# Fitting a minibinder to Sm D2

How can a small protein cover a patch of nonpolar side chains while also accommodating the charges and backbone groups around it? That is the problem posed by this site on small nuclear ribonucleoprotein Sm D2 from Schizosaccharomyces pombe. All structures and binding outcomes here are computed predictions, not laboratory measurements.

Target sequence: MADLVDKPRSELSEIELARLEEYEFSAGPLSVLQQAVKNHDQVLINCRNNKKLLARVKAFDRHSNMVLENVKEMWTEKKRTASGKKGKAINKDRFISKMFLRGDGVVLVVRIPSA

Starting binder, 71 residues: PLPSKVIVNRDNKEEVGRAALEVYREFPKLKLLFQIHVTREVFEEVKRFLERELKGYGDRVSYEYFKRRPQ

Structure prediction before any mutation:
Amino acid sequence: MADLVDKPRSELSEIELARLEEYEFSAGPLSVLQQAVKNHDQVLINCRNNKKLLARVKAFDRHSNMVLENVKEMWTEKKRTASGKKGKAINKDRFISKMFLRGDGVVLVVRIPSA
Amino acid sequence: PLPSKVIVNRDNKEEVGRAALEVYREFPKLKLLFQIHVTREVFEEVKRFLERELKGYGDRVSYEYFKRRPQ
């Protein structure tokens, strides 16, 4: 397995590519998403646009693109004063029944285990 | 329960550190495993940075080296 991790994908056979992908989903960077789907856990996702999503993952791929369900989207807005100084922060949220999330907007994903 | 894995490298360590602190404000008991995607030489730099950022949560965080894939 370590040898496959060191090679570009273009140099891998179909069999080697399948084994690399199995490794990536079981022990590598995507294991959080795989466990969340397997265990029906919610995930908390911090996005680059300063929004947080609390959601269930329906599907995902190796690039962390996701189909999410029952999404609570949360963010904070700051009011600007007439002088442009920092105002009070206001917490906002909304519900989204189903959405697609591009993996390139993801900073952090954590699995919230059910009790 | 198993810790949640968090992917981090040298370029995003500051974003990841800030996001992890936000997670701990909402879910203070979560265990996080930082999988650090770097060369072996850079691993200690990133690990020490995260230890400083997450001071006070040391009993809930762990770190592992993950060999970066060549392009």

The binder meets the target mainly through its first strand, first helix and C-terminal tail. Each trial mutates the working design, meaning the best so far, and is compared with it.

## Around the target's Pro29 and Asp6

Binder His37, in a loop, rests against target Pro29. Would methionine in place of His37 likely compromise the binder's hold?

Probably so, though the prediction leaves some doubt, and histidine stays. The mutant cannot be placed reliably on the target, so its contacts offer no explanation.

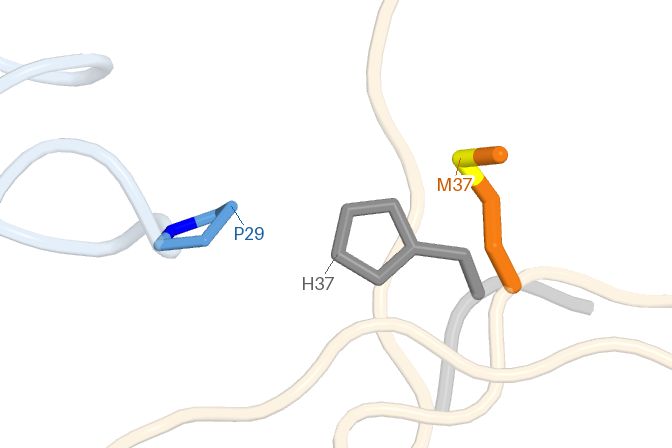
Methionine in place of binder His37 near target Pro29, with the old side chain gray, the new one orange and target residues blue. The close-ups each come from a single predicted structure, whose polar contacts are dashed; only those that persist from model to model count as bonds in the text.

In the binder's tail, Lys67 touches target Asp6 and forms a salt bridge with it. In the computational model, does phenylalanine in place of Lys67 tighten or loosen the complex?

It loosens the modelled complex and is dropped. No dependable binding arrangement emerges, but a bulky aromatic ring may be a poor neighbor for an aspartate.

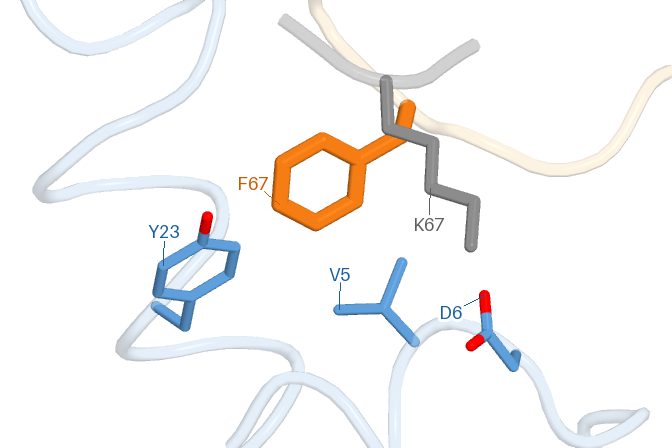
Phenylalanine in place of binder Lys67, with target Val5, Asp6 and Tyr23.

Ile7, on the binder's first strand, also lies against target Pro29. Assume leucine in place of Ile7 is introduced: is binding predicted to drop?

No, it is predicted to rise, and Leu7 enters the working design. It still meets Pro29, while binder Leu32 loses contact with target Val110, and binder Pro70 with target Lys7. These changes do not explain the gain; perhaps branching farther from the backbone gives a better fit.

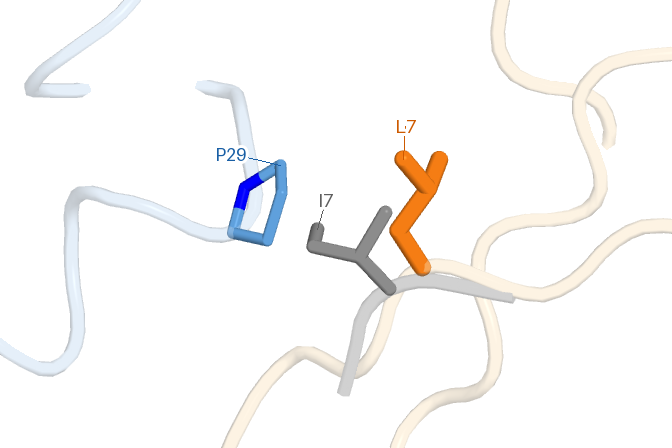
Leucine in place of binder Ile7, beside target Pro29.

## The first helix

Binder Glu15 makes a salt bridge with target Arg48 and touches target Val107. If I introduce tyrosine in place of Glu15, does predicted binding go down?

Yes, it is expected to drop, so glutamate remains. The mutant's position on the target is uncertain. Tyrosine has no negative charge to offer the arginine, which plausibly matters.

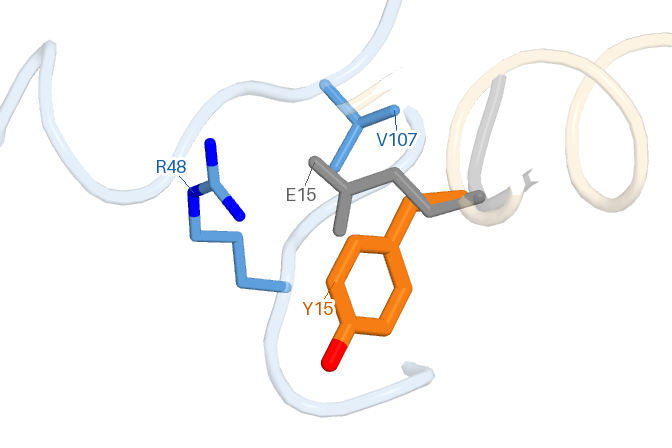
Tyrosine in place of binder Glu15, with target Arg48 and Val107.

Farther along the helix, binder Ala20 only grazes target Leu108. If I have budget only for variants predicted to improve binding, does lysine in place of Ala20 qualify?

It does not: computed binding falls sharply, and alanine is kept. No trustworthy placement is found. A long, charged side chain probably fits badly beside this nonpolar surface, or disturbs the binder's own packing.

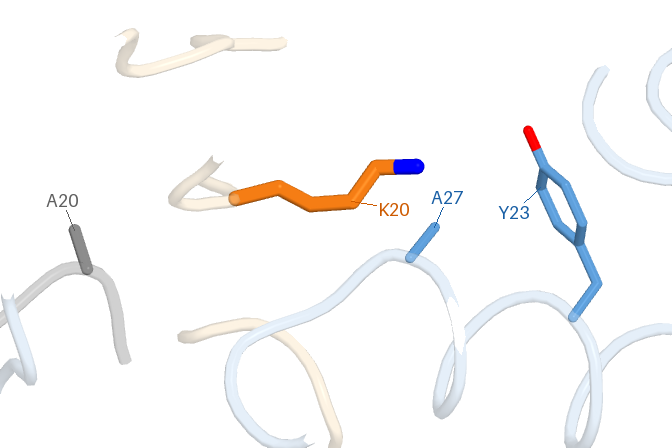
Lysine in place of binder Ala20, with the old binder overlaid on the new pose and target Tyr23 and Ala27 drawn.

## Charged side chains around the interface

On the first strand, binder Lys5 hydrogen-bonds to the backbone of target Ser26 and Ala27, while Arg40, in the binder's second helix, has no lasting target contact. Would arginine in place of Lys5, with glutamate in place of Arg40, likely compromise the hold?

Unlikely; the predicted hold stays about the same, and neither is adopted. Arg5 keeps the bond to Ser26 and lies against target Ala27 and Gly28, while Glu40 finds no partner. A similar positive side chain at position 5 may simply do similar work.

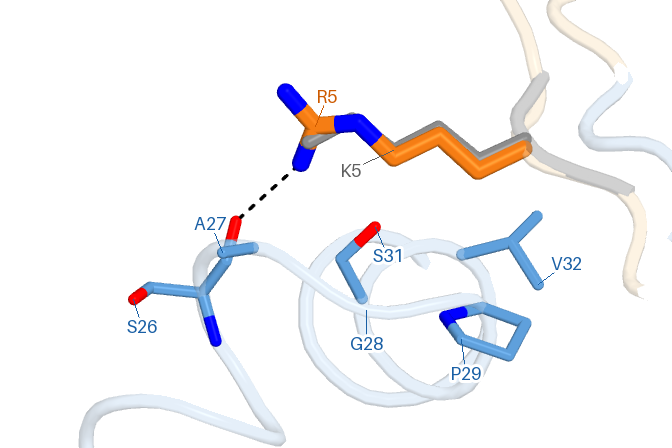
Arginine in place of binder Lys5, with target Ser26, Ala27, Gly28 and Pro29.

In the tail, binder Lys67 pairs with target Asp6. Binder Arg69 touches target Val5, Pro8, Leu20 and the like-charged Arg9, and bonds to the backbone of target Lys7. In the model, do tryptophan in place of Lys67 and glutamate in place of Arg69 tighten or loosen the complex?

Together they loosen the modelled complex, and both are discarded. The new contacts cannot be read with confidence. Either another aromatic ring at 67 or the loss of arginine's long reach could be responsible.

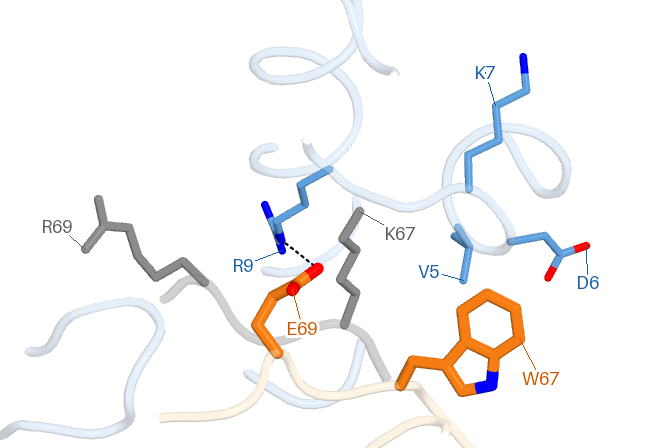
Tryptophan in place of binder Lys67 and glutamate in place of Arg69, with the old binder overlaid on the new pose near target Val5, Asp6, Lys7 and Arg9.

## Across the target's strands

Binder Glu15 meets target Arg48 and Val107, while Phe27, in the loop after the binder's first helix, covers target Leu44 and Ile112. Assume methionine in place of Glu15 and isoleucine in place of Phe27: is binding predicted to drop?

Yes, it is predicted to drop, and the working design stands. Met15 touches the same partners without the salt bridge, and Ile27 meets target Pro113 instead of Leu44 and Ile112. Binder Glu22 also loses a salt bridge with target Lys52. Lost charge pairing and reduced nonpolar coverage are both plausible causes.

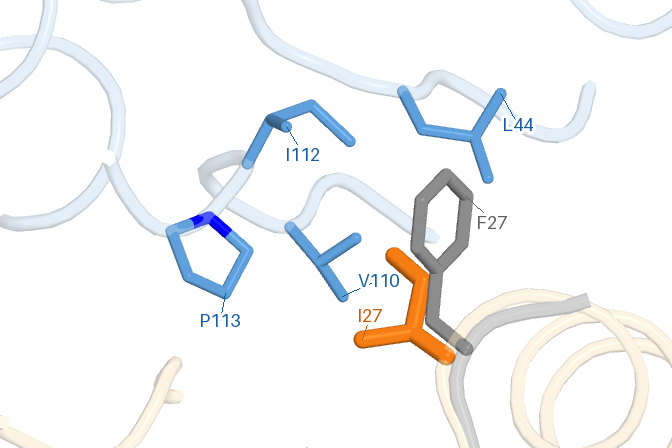
Isoleucine in place of binder Phe27, with target Leu44, Val110, Ile112 and Pro113.

Ala19, on the binder's first helix, sits against target Asn46 and Leu108. So if I introduce valine in place of Ala19, does computed binding go down?

Yes, it falls in the prediction, and alanine stays. Valine additionally reaches target Val107, but binder Glu22 loses its hydrogen bond to Asn46. The extra bulk may nudge the helix out of position, and valine also suits helices less well than alanine.

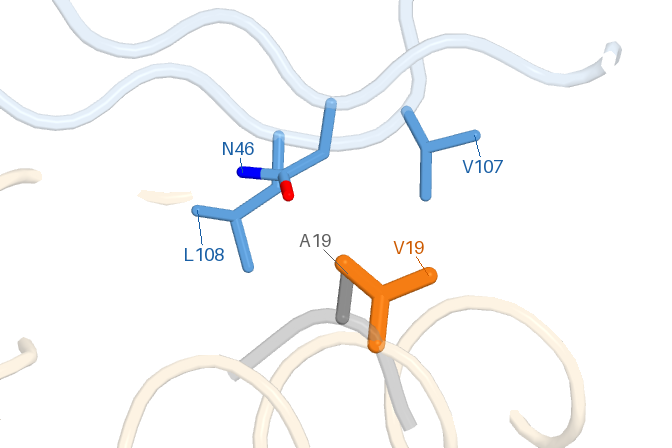
Valine in place of binder Ala19, with target Asn46, Val107 and Leu108.

Ser4, on the binder's first strand, touches target Val110 and bonds to the backbone of target Arg111; binder Lys67 still pairs with target Asp6. On a budget reserved for predicted gains, does valine in place of Ser4 with phenylalanine in place of Lys67 qualify?

No; expected binding is far weaker, and neither is kept. The binder has no reliable placement. Phenylalanine alone is unfavorable in the starting design, and losing serine's hydroxyl may add to the cost, though valine is not tested separately.

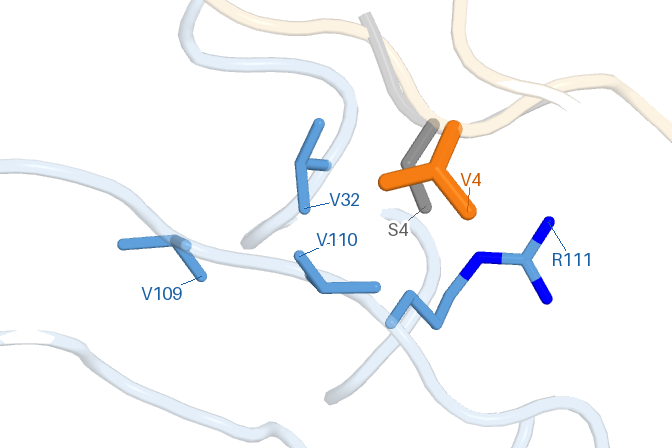
Valine in place of binder Ser4, with target Val32, Val109, Val110 and Arg111.

## The first strand and the tail

Binder Arg10, on the first strand, makes no persistent target contact, while Phe66 in the tail lies over target Gly28 and Pro29. Would tyrosine in place of Arg10 and tyrosine in place of Phe66 likely compromise the hold?

Unlikely; the hold is predicted to tighten, and both join the working design. Tyr66 keeps the same partners and Tyr10 has no steady one, but the binder shifts. Its Val6 gains target Val110 and its Leu7 gains target Leu30 and Val32, while its Ser4 gives up its contacts with Val110 and the Arg111 backbone. Better nonpolar packing along the strand may explain the gain, which cannot be assigned to either tyrosine alone.

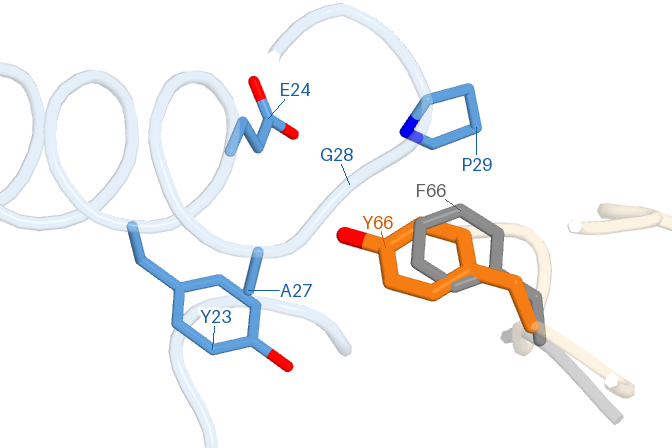
Tyrosine in place of binder Phe66, with target Tyr23, Glu24, Ala27, Gly28 and Pro29.

Near the tail's end, binder Pro70 leans on target Asp6. In the model, does glutamate in place of Pro70 tighten or loosen the complex?

Neither; modelled binding is about the same, so proline remains. Glu70 forms salt bridges with target Arg9 and Arg62. Their benefit may be offset by the cost of stripping water from the charges and ordering the tail.

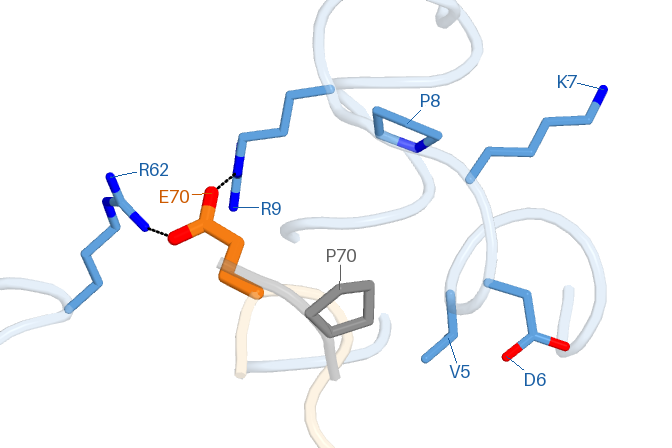
Glutamate in place of binder Pro70, with target residues including Asp6, Arg9 and Arg62.

Assume proline in place of Lys67, the binder residue paired with target Asp6. Is binding predicted to drop?

No, it is predicted to stay roughly level, and the working design is unchanged. Pro67 has no regular partner, but binder Arg69 gains contact with target Ala2 and a salt bridge with target Asp3. The bridge to Asp6 thus seems dispensable here, suggesting that the earlier losses involving position 67 owe something to aromatic bulk.

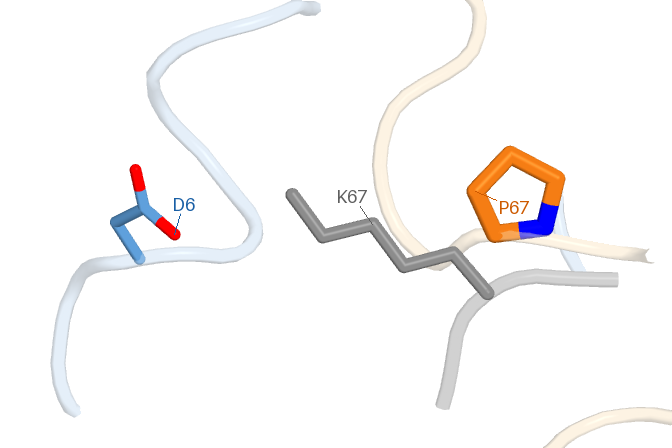
Proline in place of binder Lys67, near target Asp6.

On the first strand, binder Ser4 now only brushes target Arg111. Binder Asn9 bonds to the backbone of target Val106, and both touches target Val107 and pairs backbones with it. If I introduce tyrosine in place of Ser4 and valine in place of Asn9, does predicted binding go down?

No, it holds about steady in the model, and neither is carried forward. Tyr4 reaches target Pro113. Val9 trades the hydrogen bond to Val106 for packing and keeps the backbone pairing, which needs no polar side chain. Gains and losses may cancel.

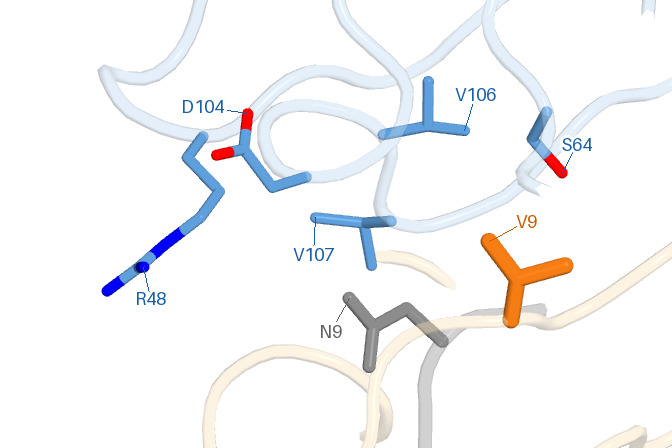
Valine in place of binder Asn9, with target Arg48, Ser64, Asp104, Val106 and Val107.

## The second strand and the first helix

Binder Leu33, on the second strand, has no sustained contact with the target. If I can afford only predicted improvements, does isoleucine in place of Leu33 qualify?

It qualifies; computed binding rises, and Ile33 enters the working design. It has no steady target contact either. Elsewhere, binder Asn9 bonds to the backbone of target Gly103, binder Glu26 pairs with target Lys52, and binder Leu30 meets target Pro113, while binder Leu32 leaves target Val110. Isoleucine favors strands and may help indirectly by adjusting the binder's fold.

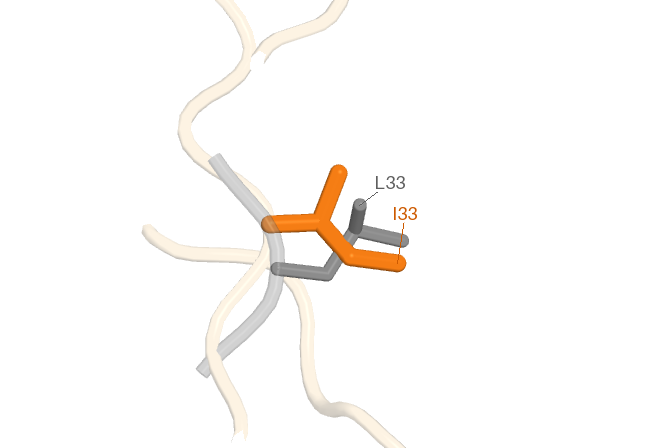
Isoleucine in place of binder Leu33, with no target residue near enough to draw.

Val23, on the binder's first helix, presses against target Val110. Would alanine in place of Val23 likely compromise the hold?

Yes, the predicted loss is large, and valine stays. Ala23 only skims target Leu44 and Leu108. Binder Val6 also loses Val110, and binder Leu7 loses target Val32 and Leu33. Valine appears to fill a nonpolar space that helps seat the neighboring strand.

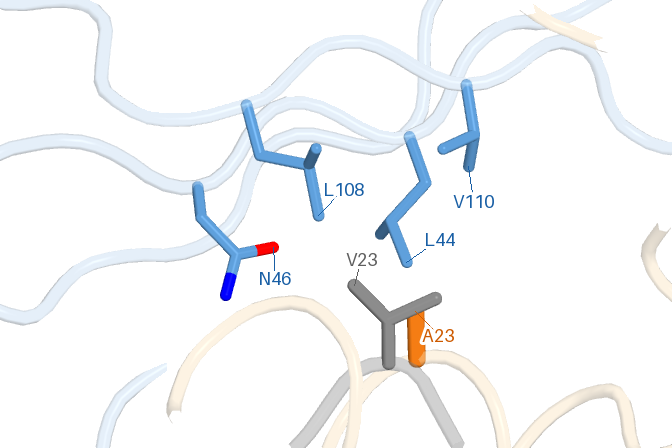
Alanine in place of binder Val23, with target Leu44, Asn46, Leu108 and Val110.

Binder Val23 therefore still meets target Val110, and binder Lys67 pairs with target Asp6. In the model, does alanine in place of Val23 with proline in place of Lys67 tighten or loosen the complex?

It greatly loosens the modelled complex, and the pair is rejected. Ala23 scarcely reaches target Leu44 and Val110, and Pro67 only grazes target Val5 and Asp6. Binder Val6 and Leu7 again lose packing. Given how each mutation behaves alone, alanine is the likely cause.

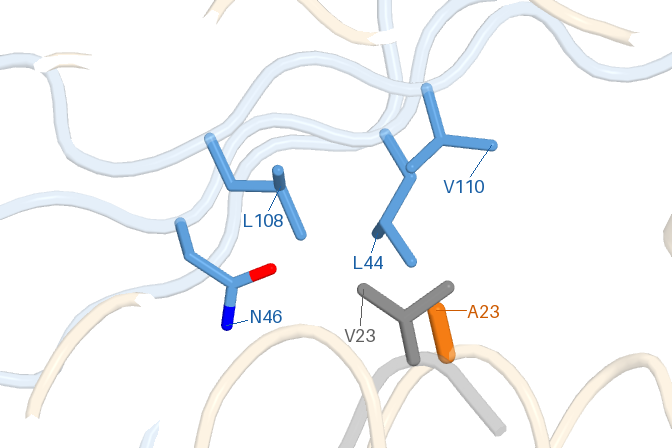
Alanine in place of binder Val23 in the double mutant, with target Leu44, Asn46, Leu108 and Val110.

## The whole interface

The best design carries leucine in place of Ile7, tyrosine in place of Arg10, isoleucine in place of Leu33 and tyrosine in place of Phe66. It is predicted to bind far better than the start, with moderate confidence in the modelled interface.

Final sequence: PLPSKVLVNYDNKEEVGRAALEVYREFPKLKLIFQIHVTREVFEEVKRFLERELKGYGDRVSYEYYKRRPQ

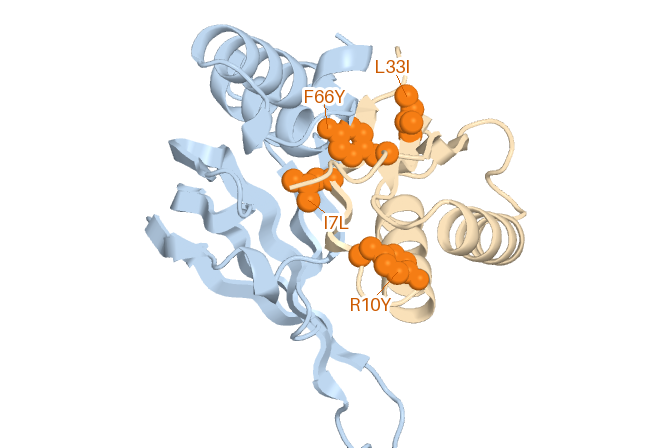
The final complex, with the target pale blue, the binder pale orange and side chains that differ from the start as orange spheres.

The predictions favor a closely fitted nonpolar center. Binder Val6 and Leu7 cover the target around Pro29, Val32 and Leu108 to Val110, while binder Leu7 and Asn9 pair backbones with target Val109 and Val107. On the binder's helix, the favored choices are small alanines at 19 and 20 and valine's greater bulk at 23.

Around that center, they favor keeping binder Glu15 opposite target Arg48 and, less certainly, binder His37, Phe27 and Arg69. Binder Ile33 and the Tyr10 and Tyr66 pair improve predicted binding, apparently by changing how the binder sits.

The changes to avoid in the binder are added bulk at 19, a long charged side chain at 20, a smaller one at 23, loss of the acid at 15 and an aromatic ring at 67. Adding a salt bridge at 70 or removing one at 67 need not change predicted binding, so the fit of the center deserves attention first.